# Fitting a helical minibinder to the resolvase RecU

How do you cover a greasy patch when polar groups sit right next to it? That is the problem at this site on RecU, a Holliday junction resolvase from Thermoanaerobacteraceae. Aliphatic side chains and a tryptophan share the surface with carboxylates, amides and loop backbone, and any polar group that a binder buries has to give up water.

Target sequence: MQKGGALEELVENLAVQLRLSGQGILLKQNVLWVNHGGRVFPKKGAPVDFLGVIKGIPIAIECKETASDRIQFTESHFSEKEKAFLSDFEKAGGRAFLIFAFWKHNSIYIIPYRKFIQYDKKTITNETARKLGKKVGMGTMEFVKIVVGQ

Starting minibinder, 93 residues: SDDDDDEEARRRAERKVLVLVLTLKQIFPGLTEDESEELLSEVKRRVRERNIRLSREIRREVVEVGRRILRRKGVDDPEAILAKFRKMTGTVQ

Structure prediction before any mutation:
């Protein structure tokens, strides 16, 4: 069961630590509930979960998590708008990442978007995510090293 | 079914343990991988054996085991680290 918030909570905690250490800003792109004519509608400000600047580098992050064996990339889970945004973001000089959490395996991976776009399947397993990216514990120093350098 | 609901609740609790352990590691980077695994394993055991489901109770277990590990490690002020942990996890949950 892909129940919301756990992975994003870890990234939000990371954002706090980045700000406190002066290494960067990372802002969650909230879903706003807009009241129009007495009805509530969701509105998202950007087609990714987090945007920021870390050590001078523009960073975009999309988070996906699963309680099952696979993370899905059907249109309903990862839209063409999201993919287009991440591609455009990198063309503009930023760096885009996917963070995948597989709760059955107690694992979290950071995958550069440029590596992910070469992956041509609708789902991804823990084993494939391990090959495409790097397993992380979401520590601040580790995260900065991955997204800024190397 | 009731069995499926119980299993889902158990998995949610275990996921919360992992998130909280990783959050403590974010606050205190000096926690080694062995210490993090010890913390994760012991809290998971307590949650399973005591049938713990509530986030505040899971957090309490992480704090109790975490305190023991921090004191054994010789950290100068374990309570300062744990206070920061409680503040961060209490306001986000």
């Amino acid at each position: 069961m892909q129940k919301g918030g756990a992975l994003e909570e870890l990234v939000e905690n990371l954002a706090v630590q980045l700000r406190l250490s002066g290494q960067g800003i990372l802002l969650k792109q909230n879903v706003l509930w807009v009241n129009h004519g007495g009805r509530v509608f969701p509105k998202k400000g950007a087609p990714v979960d987090f945007l920021g600047v870390i050590k001078g580098i523009p960073i975009a992050i999309e988070c996906k998590e699963t309680a099952s064996d696979r993370i899905q990339f059907t249109e309903s889970h990862f839209s063409e708008k999201e993919k287009a945004f991440l591609s455009d973001f990198e063309k503009a000089g930023g760096r885009a990442f996917l963070i995948f959490a597989f709760w059955k395996h107690n694992s979290i991976y950071i995958i550069p978007y440029r590596k992910f776009i070469q992956y041509d399947k609708k789902t991804i397993t823990n084993e494939t995510a391990r090959k495409l990216g790097k397993k992380v514990g979401m520590g601040t120093m580790e995260f900065v090293k991955i997204v800024v350098g190397q | 079914s009731d069995d499926d609901d119980d299993e889902e609740a158990r998995r949610r609790a275990e996921r919360k343990v992992l998130v909280l352990v990783l959050t403590l590691k974010q606050i205190f980077p000096g926690l080694t991988e062995d210490e993090s695994e010890e913390l994760l394993s012991e809290v998971k055991r307590r949650v399973r054996e005591r049938n713990i489901r509530l986030s505040r109770e899971i957090r309490r277990e992480v704090v109790e085991v975490g305190r023991r590990i921090l004191r054994r490690k010789g950290v100068d002020d374990p309570e300062a680290i744990l206070a920061k942990f409680r503040k961060m996890t209490g306001t986000v949950q």

Binder helix 1 initially meets target Ala6, Glu9, Leu10, Asn13 and Trp103, along with the loop around Met138. Helix 4 reaches target Asn13 and Val16, and helix 2 reaches Asn106.

The structures and the shifts in binding described here all come from computation, and none has been measured. Each mutant is compared with the parent sequence, meaning the best design up to that point.

## R15M

Predicted affinity decreases. In the parent sequence, Arg15 on helix 1 lies against target Ala6 and Trp103, whereas the mutant cannot be placed reliably on the target. Methionine keeps a long chain but lacks the flat, charged guanidinium group, which may suit the tryptophan ring.

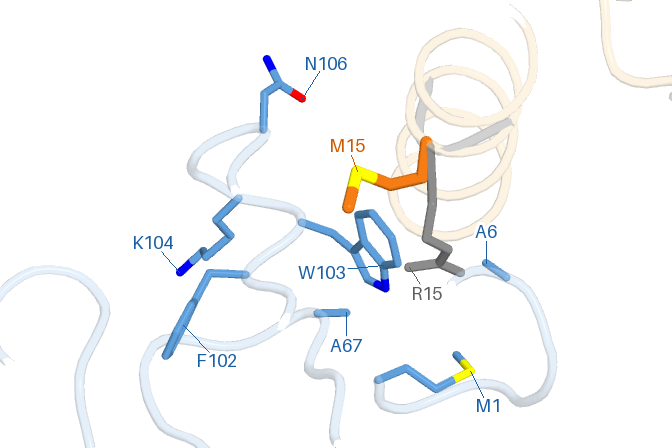
R15M laid onto the parent's pose near target Ala6 and Trp103, with the old side chain gray, the new one orange and target residues blue. Each close-up shows one of several predicted models, with close polar atoms joined by dashes; the discussion ignores those that don't recur across predictions.

## L22Q

This mutant is expected to be a weaker binder. Leu22 on helix 1 rests against target Leu10 and Gly137, and with glutamine the binding mode becomes uncertain. An amide beside the target's leucine probably loses water without finding a hydrogen-bond partner.

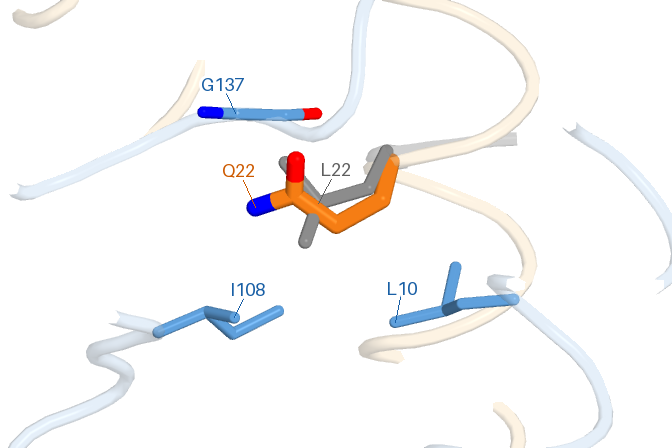
L22Q beside target Leu10, Ile108 and Gly137.

## K16L

With leucine here, predicted affinity is lower. Lys16 on helix 1 forms a salt bridge with target Glu9, and the mutant gives no dependable model of the complex. A short, branched hydrocarbon may give up that pairing without reaching far enough to replace it.

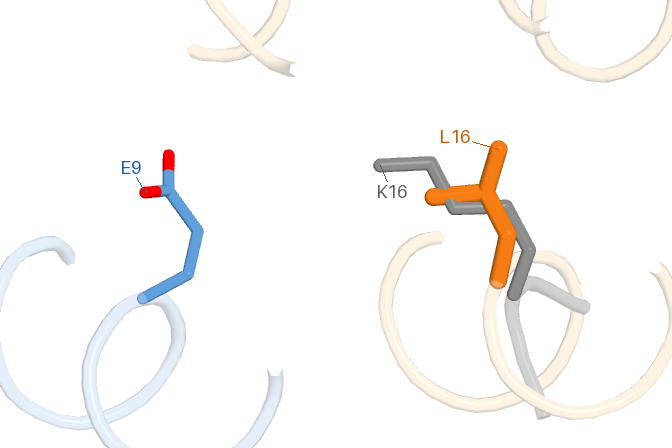
K16L next to target Glu9.

## V19I

Predicted affinity decreases, although the mutation adds only one carbon. Val19 on helix 1 sits against target Ala6 and Leu10. No clear bound arrangement emerges for isoleucine, so a shortage of room is only a guess.

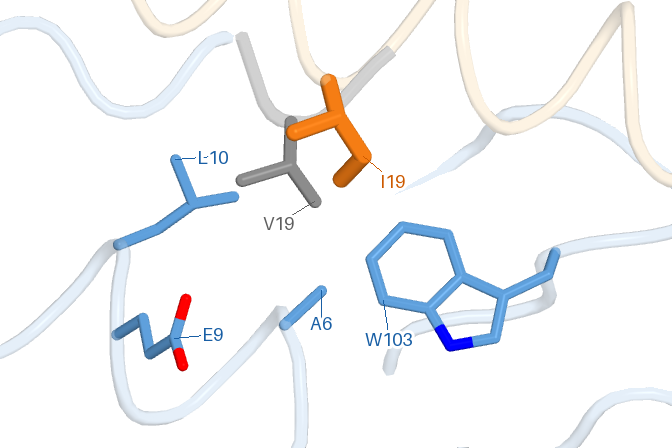
V19I among target Ala6, Glu9, Leu10 and Trp103.

## M88V

Predicted affinity increases, and M88V joins the parent sequence. Met88 on helix 4 touches target Asn13 and Val16; valine keeps both and adds Gln17.

The wider interface shifts too. Binder Val19, Thr23 and Lys87 gain packing against target Glu9, Asn13 and Leu20, respectively. Meanwhile, binder Leu18 and Lys44 lose their contacts with target Asn106, and Leu22 leaves target Gly137. The compact valine may let the binder settle closer to the target helix.

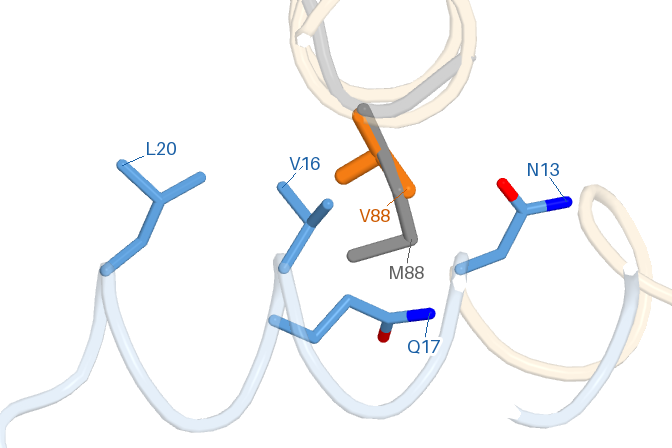
M88V, with the old binder laid onto the new pose, near target Asn13, Val16, Gln17 and Leu20.

## L22E

Glutamate is expected to make a weaker binder. Binder Leu22 now touches target Leu10 and Trp103, and Glu22 retains only Leu10. As with glutamine, the likely cost is putting a polar group in a hydrophobic neighbourhood.

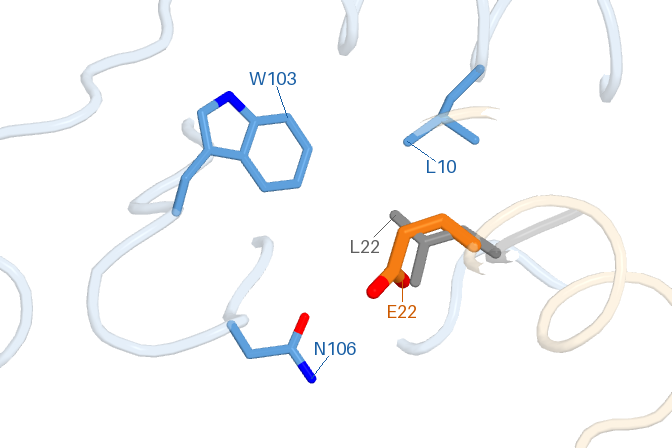
L22E with target Leu10, Trp103 and Asn106.

## V19E

Predicted affinity decreases sharply. In this parent sequence, Val19 lies against target Ala6 and Glu9, while the mutant has no trustworthy docked position. Glutamate is larger than valine and would bring a negative charge close to Glu9, so crowding and repulsion are both plausible.

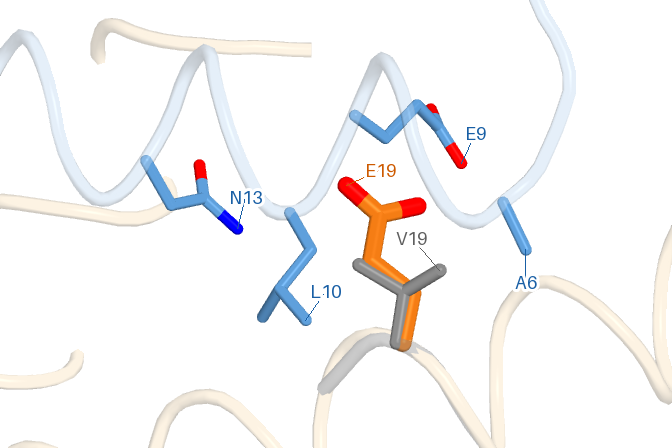
V19E laid onto the parent's pose beside target Ala6, Glu9, Leu10 and Asn13.

## V19I in the M88V background

Predicted affinity is again lower with isoleucine. This time there is a structure to inspect: Ile19 keeps valine's contacts with target Ala6 and Glu9 and adds Leu10 and Trp103. Those gains do not explain the result, and they show that touching more of the target need not mean fitting it better.

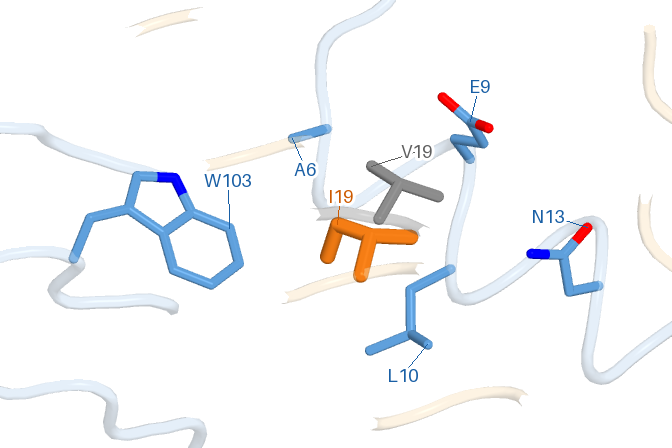
V19I surrounded by target Ala6, Glu9, Leu10, Asn13 and Trp103.

## Q26D

Predicted affinity is much higher, so Q26D is carried forward with M88V. Gln26 on helix 1 hydrogen-bonds to the backbone of target Met138 and leans on Met138 and Gly139. Asp26 instead hydrogen-bonds to target Gln17 and to both the side chain and backbone of Thr140, while sitting against Gly139 and Thr140.

A short carboxylate can accept hydrogen bonds from amide, hydroxyl and backbone NH groups, which probably suits this junction of helix and loop. Elsewhere, binder Leu18 regains target Asn106, and Arg15 loses target Ala6.

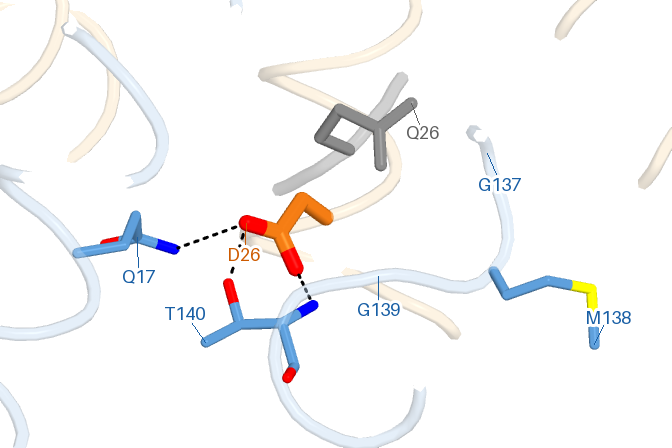
Q26D with target Gln17 and the loop from Gly137 to Thr140.

## V88F

This mutant is expected to be a far weaker binder. Val88 nestles against target Asn13, Val16 and Gln17, but phenylalanine leaves the complex poorly defined. Since valine also outperforms methionine, the space under helix 4 seems to suit a small side chain.

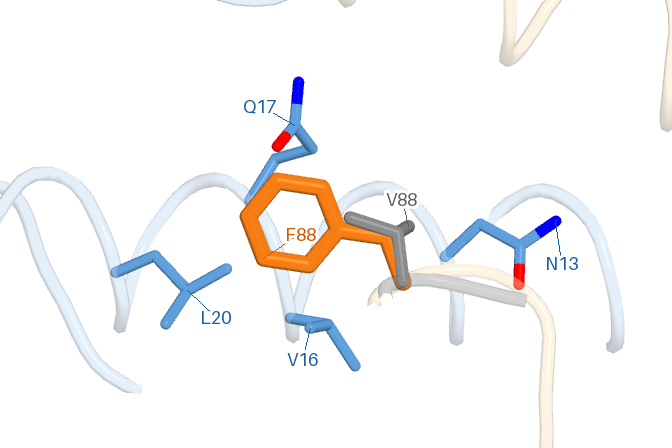
V88F laid onto the parent's pose near target Asn13, Val16, Gln17 and Leu20.

## V19R

Arginine brings a large decrease in predicted affinity. Binder Val19 now contacts target Ala6, Glu9 and Leu10, and the mutant cannot be positioned with confidence. Arginine could in principle pair with Glu9, but both charges fare badly here, suggesting that size and nonpolar character matter more.

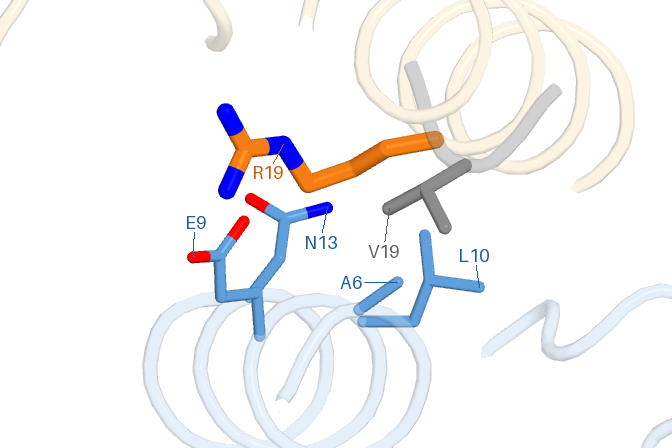
V19R near target Ala6, Glu9, Leu10 and Asn13.

## V19M

Predicted affinity is lower with methionine. Met19 touches target Ala6, Glu9 and Leu10 just as valine does, so the contacts offer no explanation. Every replacement so far is larger than valine, which is consistent with a snug space.

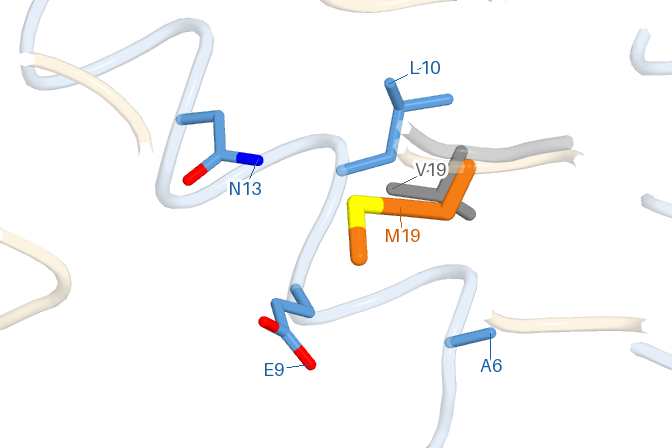
V19M alongside target Ala6, Glu9, Leu10 and Asn13.

## R15V

Predicted affinity decreases steeply. Binder Arg15 rests on target Trp103, and with valine no reliable complex emerges. Methionine lacks arginine's charged tip, and valine lacks its reach as well, so both features may help it cover the ring.

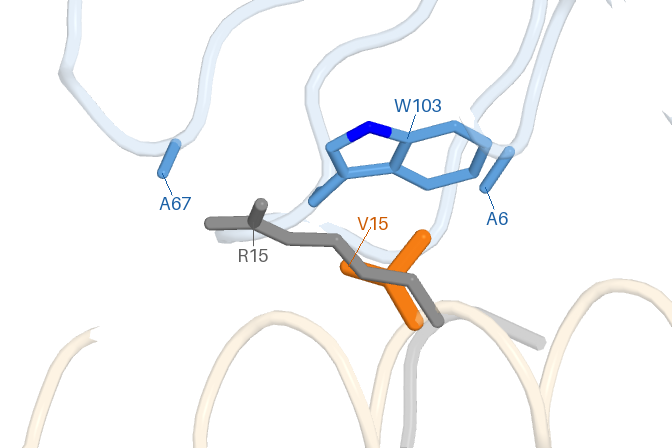
R15V with target Ala6, Ala67 and Trp103.

## T89V

Predicted affinity is essentially unchanged, and the parent sequence keeps threonine. Thr89 on helix 4 only grazes target Asn13, as does Val89. Exchanging a hydroxyl for a methyl group probably matters little at such a marginal contact.

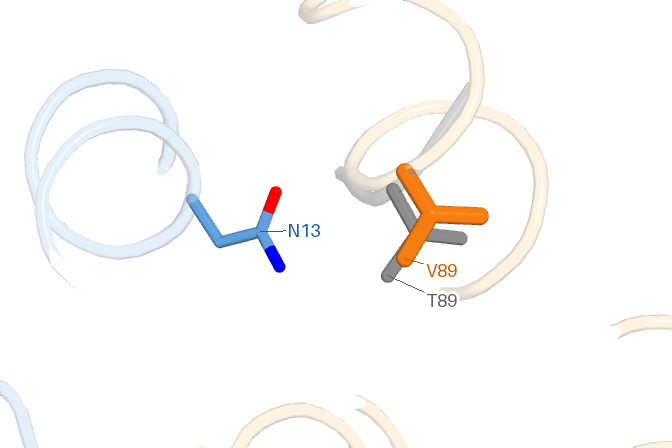
T89V beside target Asn13.

## K84R

This mutant is expected to be a stronger binder and becomes the parent sequence. Lys84 on helix 4 scarcely reaches target Gln17, whereas Arg84 hydrogen-bonds to it and lies against target Leu20. The charge is the same, so the gain probably comes from arginine's extra reach and broader array of hydrogen-bond donors.

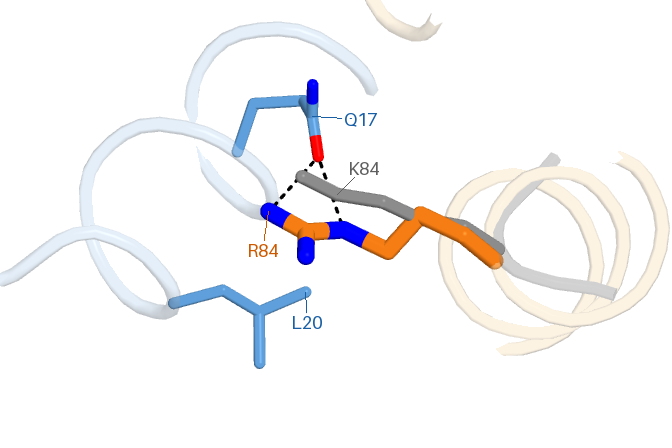
K84R near target Gln17 and Leu20.

## K16M

Predicted affinity increases, and K16M is kept. The salt bridge from binder Lys16 to target Glu9 gives way to packing between Met16 and the same glutamate. Further along helix 1, Val21 gains target Met138, and Leu22 gains target Gly137 and Met138. In exchange, binder Leu18 loses target Trp103, and Asp26 loses its contact with target Gly139 and its hydrogen bond to the Thr140 backbone.

Methionine is long and unbranched like lysine, so it may lie along Glu9 in a way that leucine cannot. K16L has a different parent sequence, however, so the background could also matter.

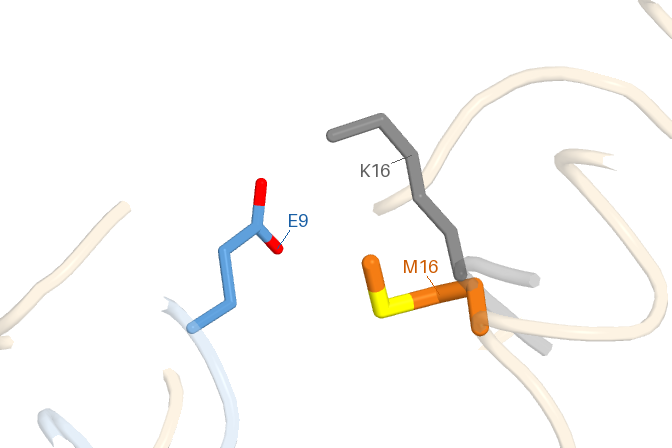
K16M next to target Glu9.

## K25R

Predicted affinity is far lower, despite the conserved charge. Lys25 on helix 1 hydrogen-bonds to the backbone of target Met138 and touches Met141, while Arg25 makes no lasting contact with the target.

Binder Val21 and Leu22 also lose target Met138, and Asp26 loses target Leu14. Contacts return from binder Leu18 to target Trp103 and from Asp26 to target Gly139 and the Thr140 backbone, but evidently do not compensate. Lysine's compact ammonium group may fit against the loop where a broad guanidinium cannot.

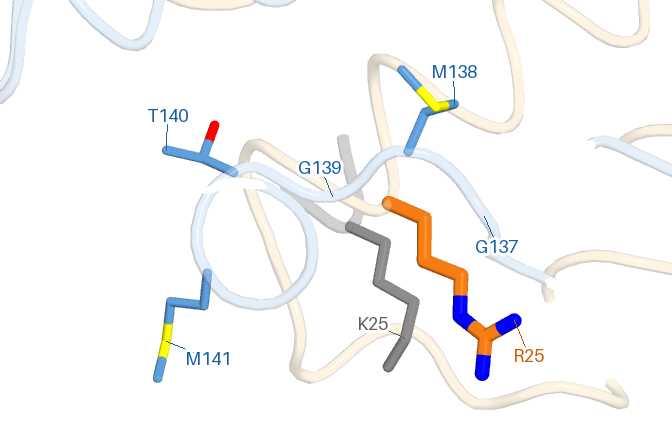
K25R beside the target loop from Gly137 to Met141.

## R84W

Tryptophan is expected to give a much weaker binder. Trp84 retains arginine's contact with target Leu20 but loses the hydrogen bond to Gln17. Binder Val21 and Leu22 leave target Met138, and Leu22 also leaves Gly137. Binder Leu18 gains target Trp103, while Asp26 gains target Gly139 and a hydrogen bond to Gln17.

Neither lysine nor tryptophan at position 84 bonds to Gln17, suggesting that this bond is part of arginine's advantage.

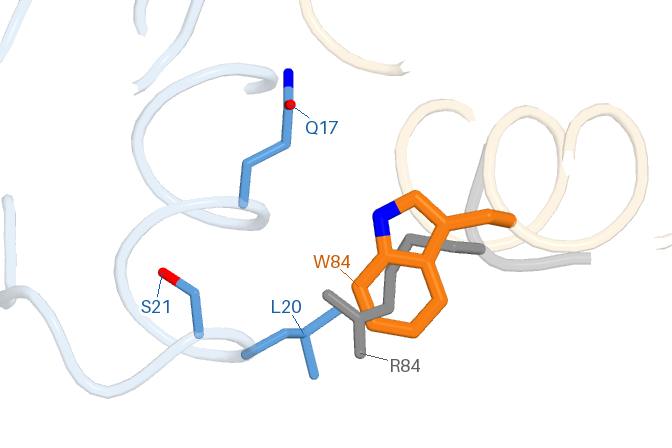
R84W with target Gln17, Leu20 and Ser21.

## K16M+Q26D+K84R+M88V

The best design overall carries K16M+Q26D+K84R+M88V. Its predicted affinity is much higher than that of the starting design, and its interface is modelled with confidence.

Final sequence: SDDDDDEEARRRAERMVLVLVLTLKDIFPGLTEDESEELLSEVKRRVRERNIRLSREIRREVVEVGRRILRRKGVDDPEAILARFRKVTGTVQ

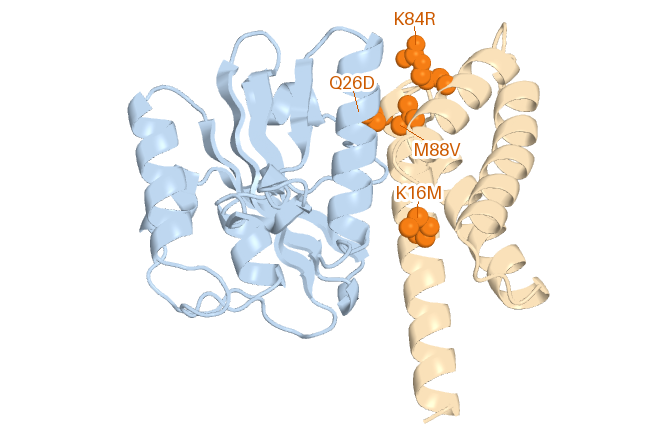
The whole final complex, with the target pale blue, the binder pale orange and the side chains of K16M+Q26D+K84R+M88V as orange spheres.

## What this target wants from a binder

Along binder helix 1, the predictions favor closely fitted nonpolar side chains: a small valine at 19 against target Ala6 and Leu10, and leucine at 22 between target Leu10 and the Met138 loop. Nearby they favor arginine at 15 on target Trp103 and an unbranched methionine at 16 along target Glu9.

At the target loop, they favor lysine at 25 to bond with the Met138 backbone, and aspartate at 26. Aspartate brings a large predicted gain, but its initial hydrogen bonds do not persist in the final model, where it rests against target Leu14. The residue choice is therefore better supported than any particular geometry.

On helix 4, they favor a compact valine at 88 against target Asn13, Val16 and Gln17, plus arginine at 84 to bond with Gln17 and cover Leu20. Position 89 accepts threonine or valine.

The predictions argue against extra bulk at 19 or 88, charge at 19, polar groups at 22, leucine at 16, and replacing arginine with hydrophobic residues at 15 or 84. They also caution against treating lysine and arginine as interchangeable, since position 25 favors lysine and position 84 favors arginine.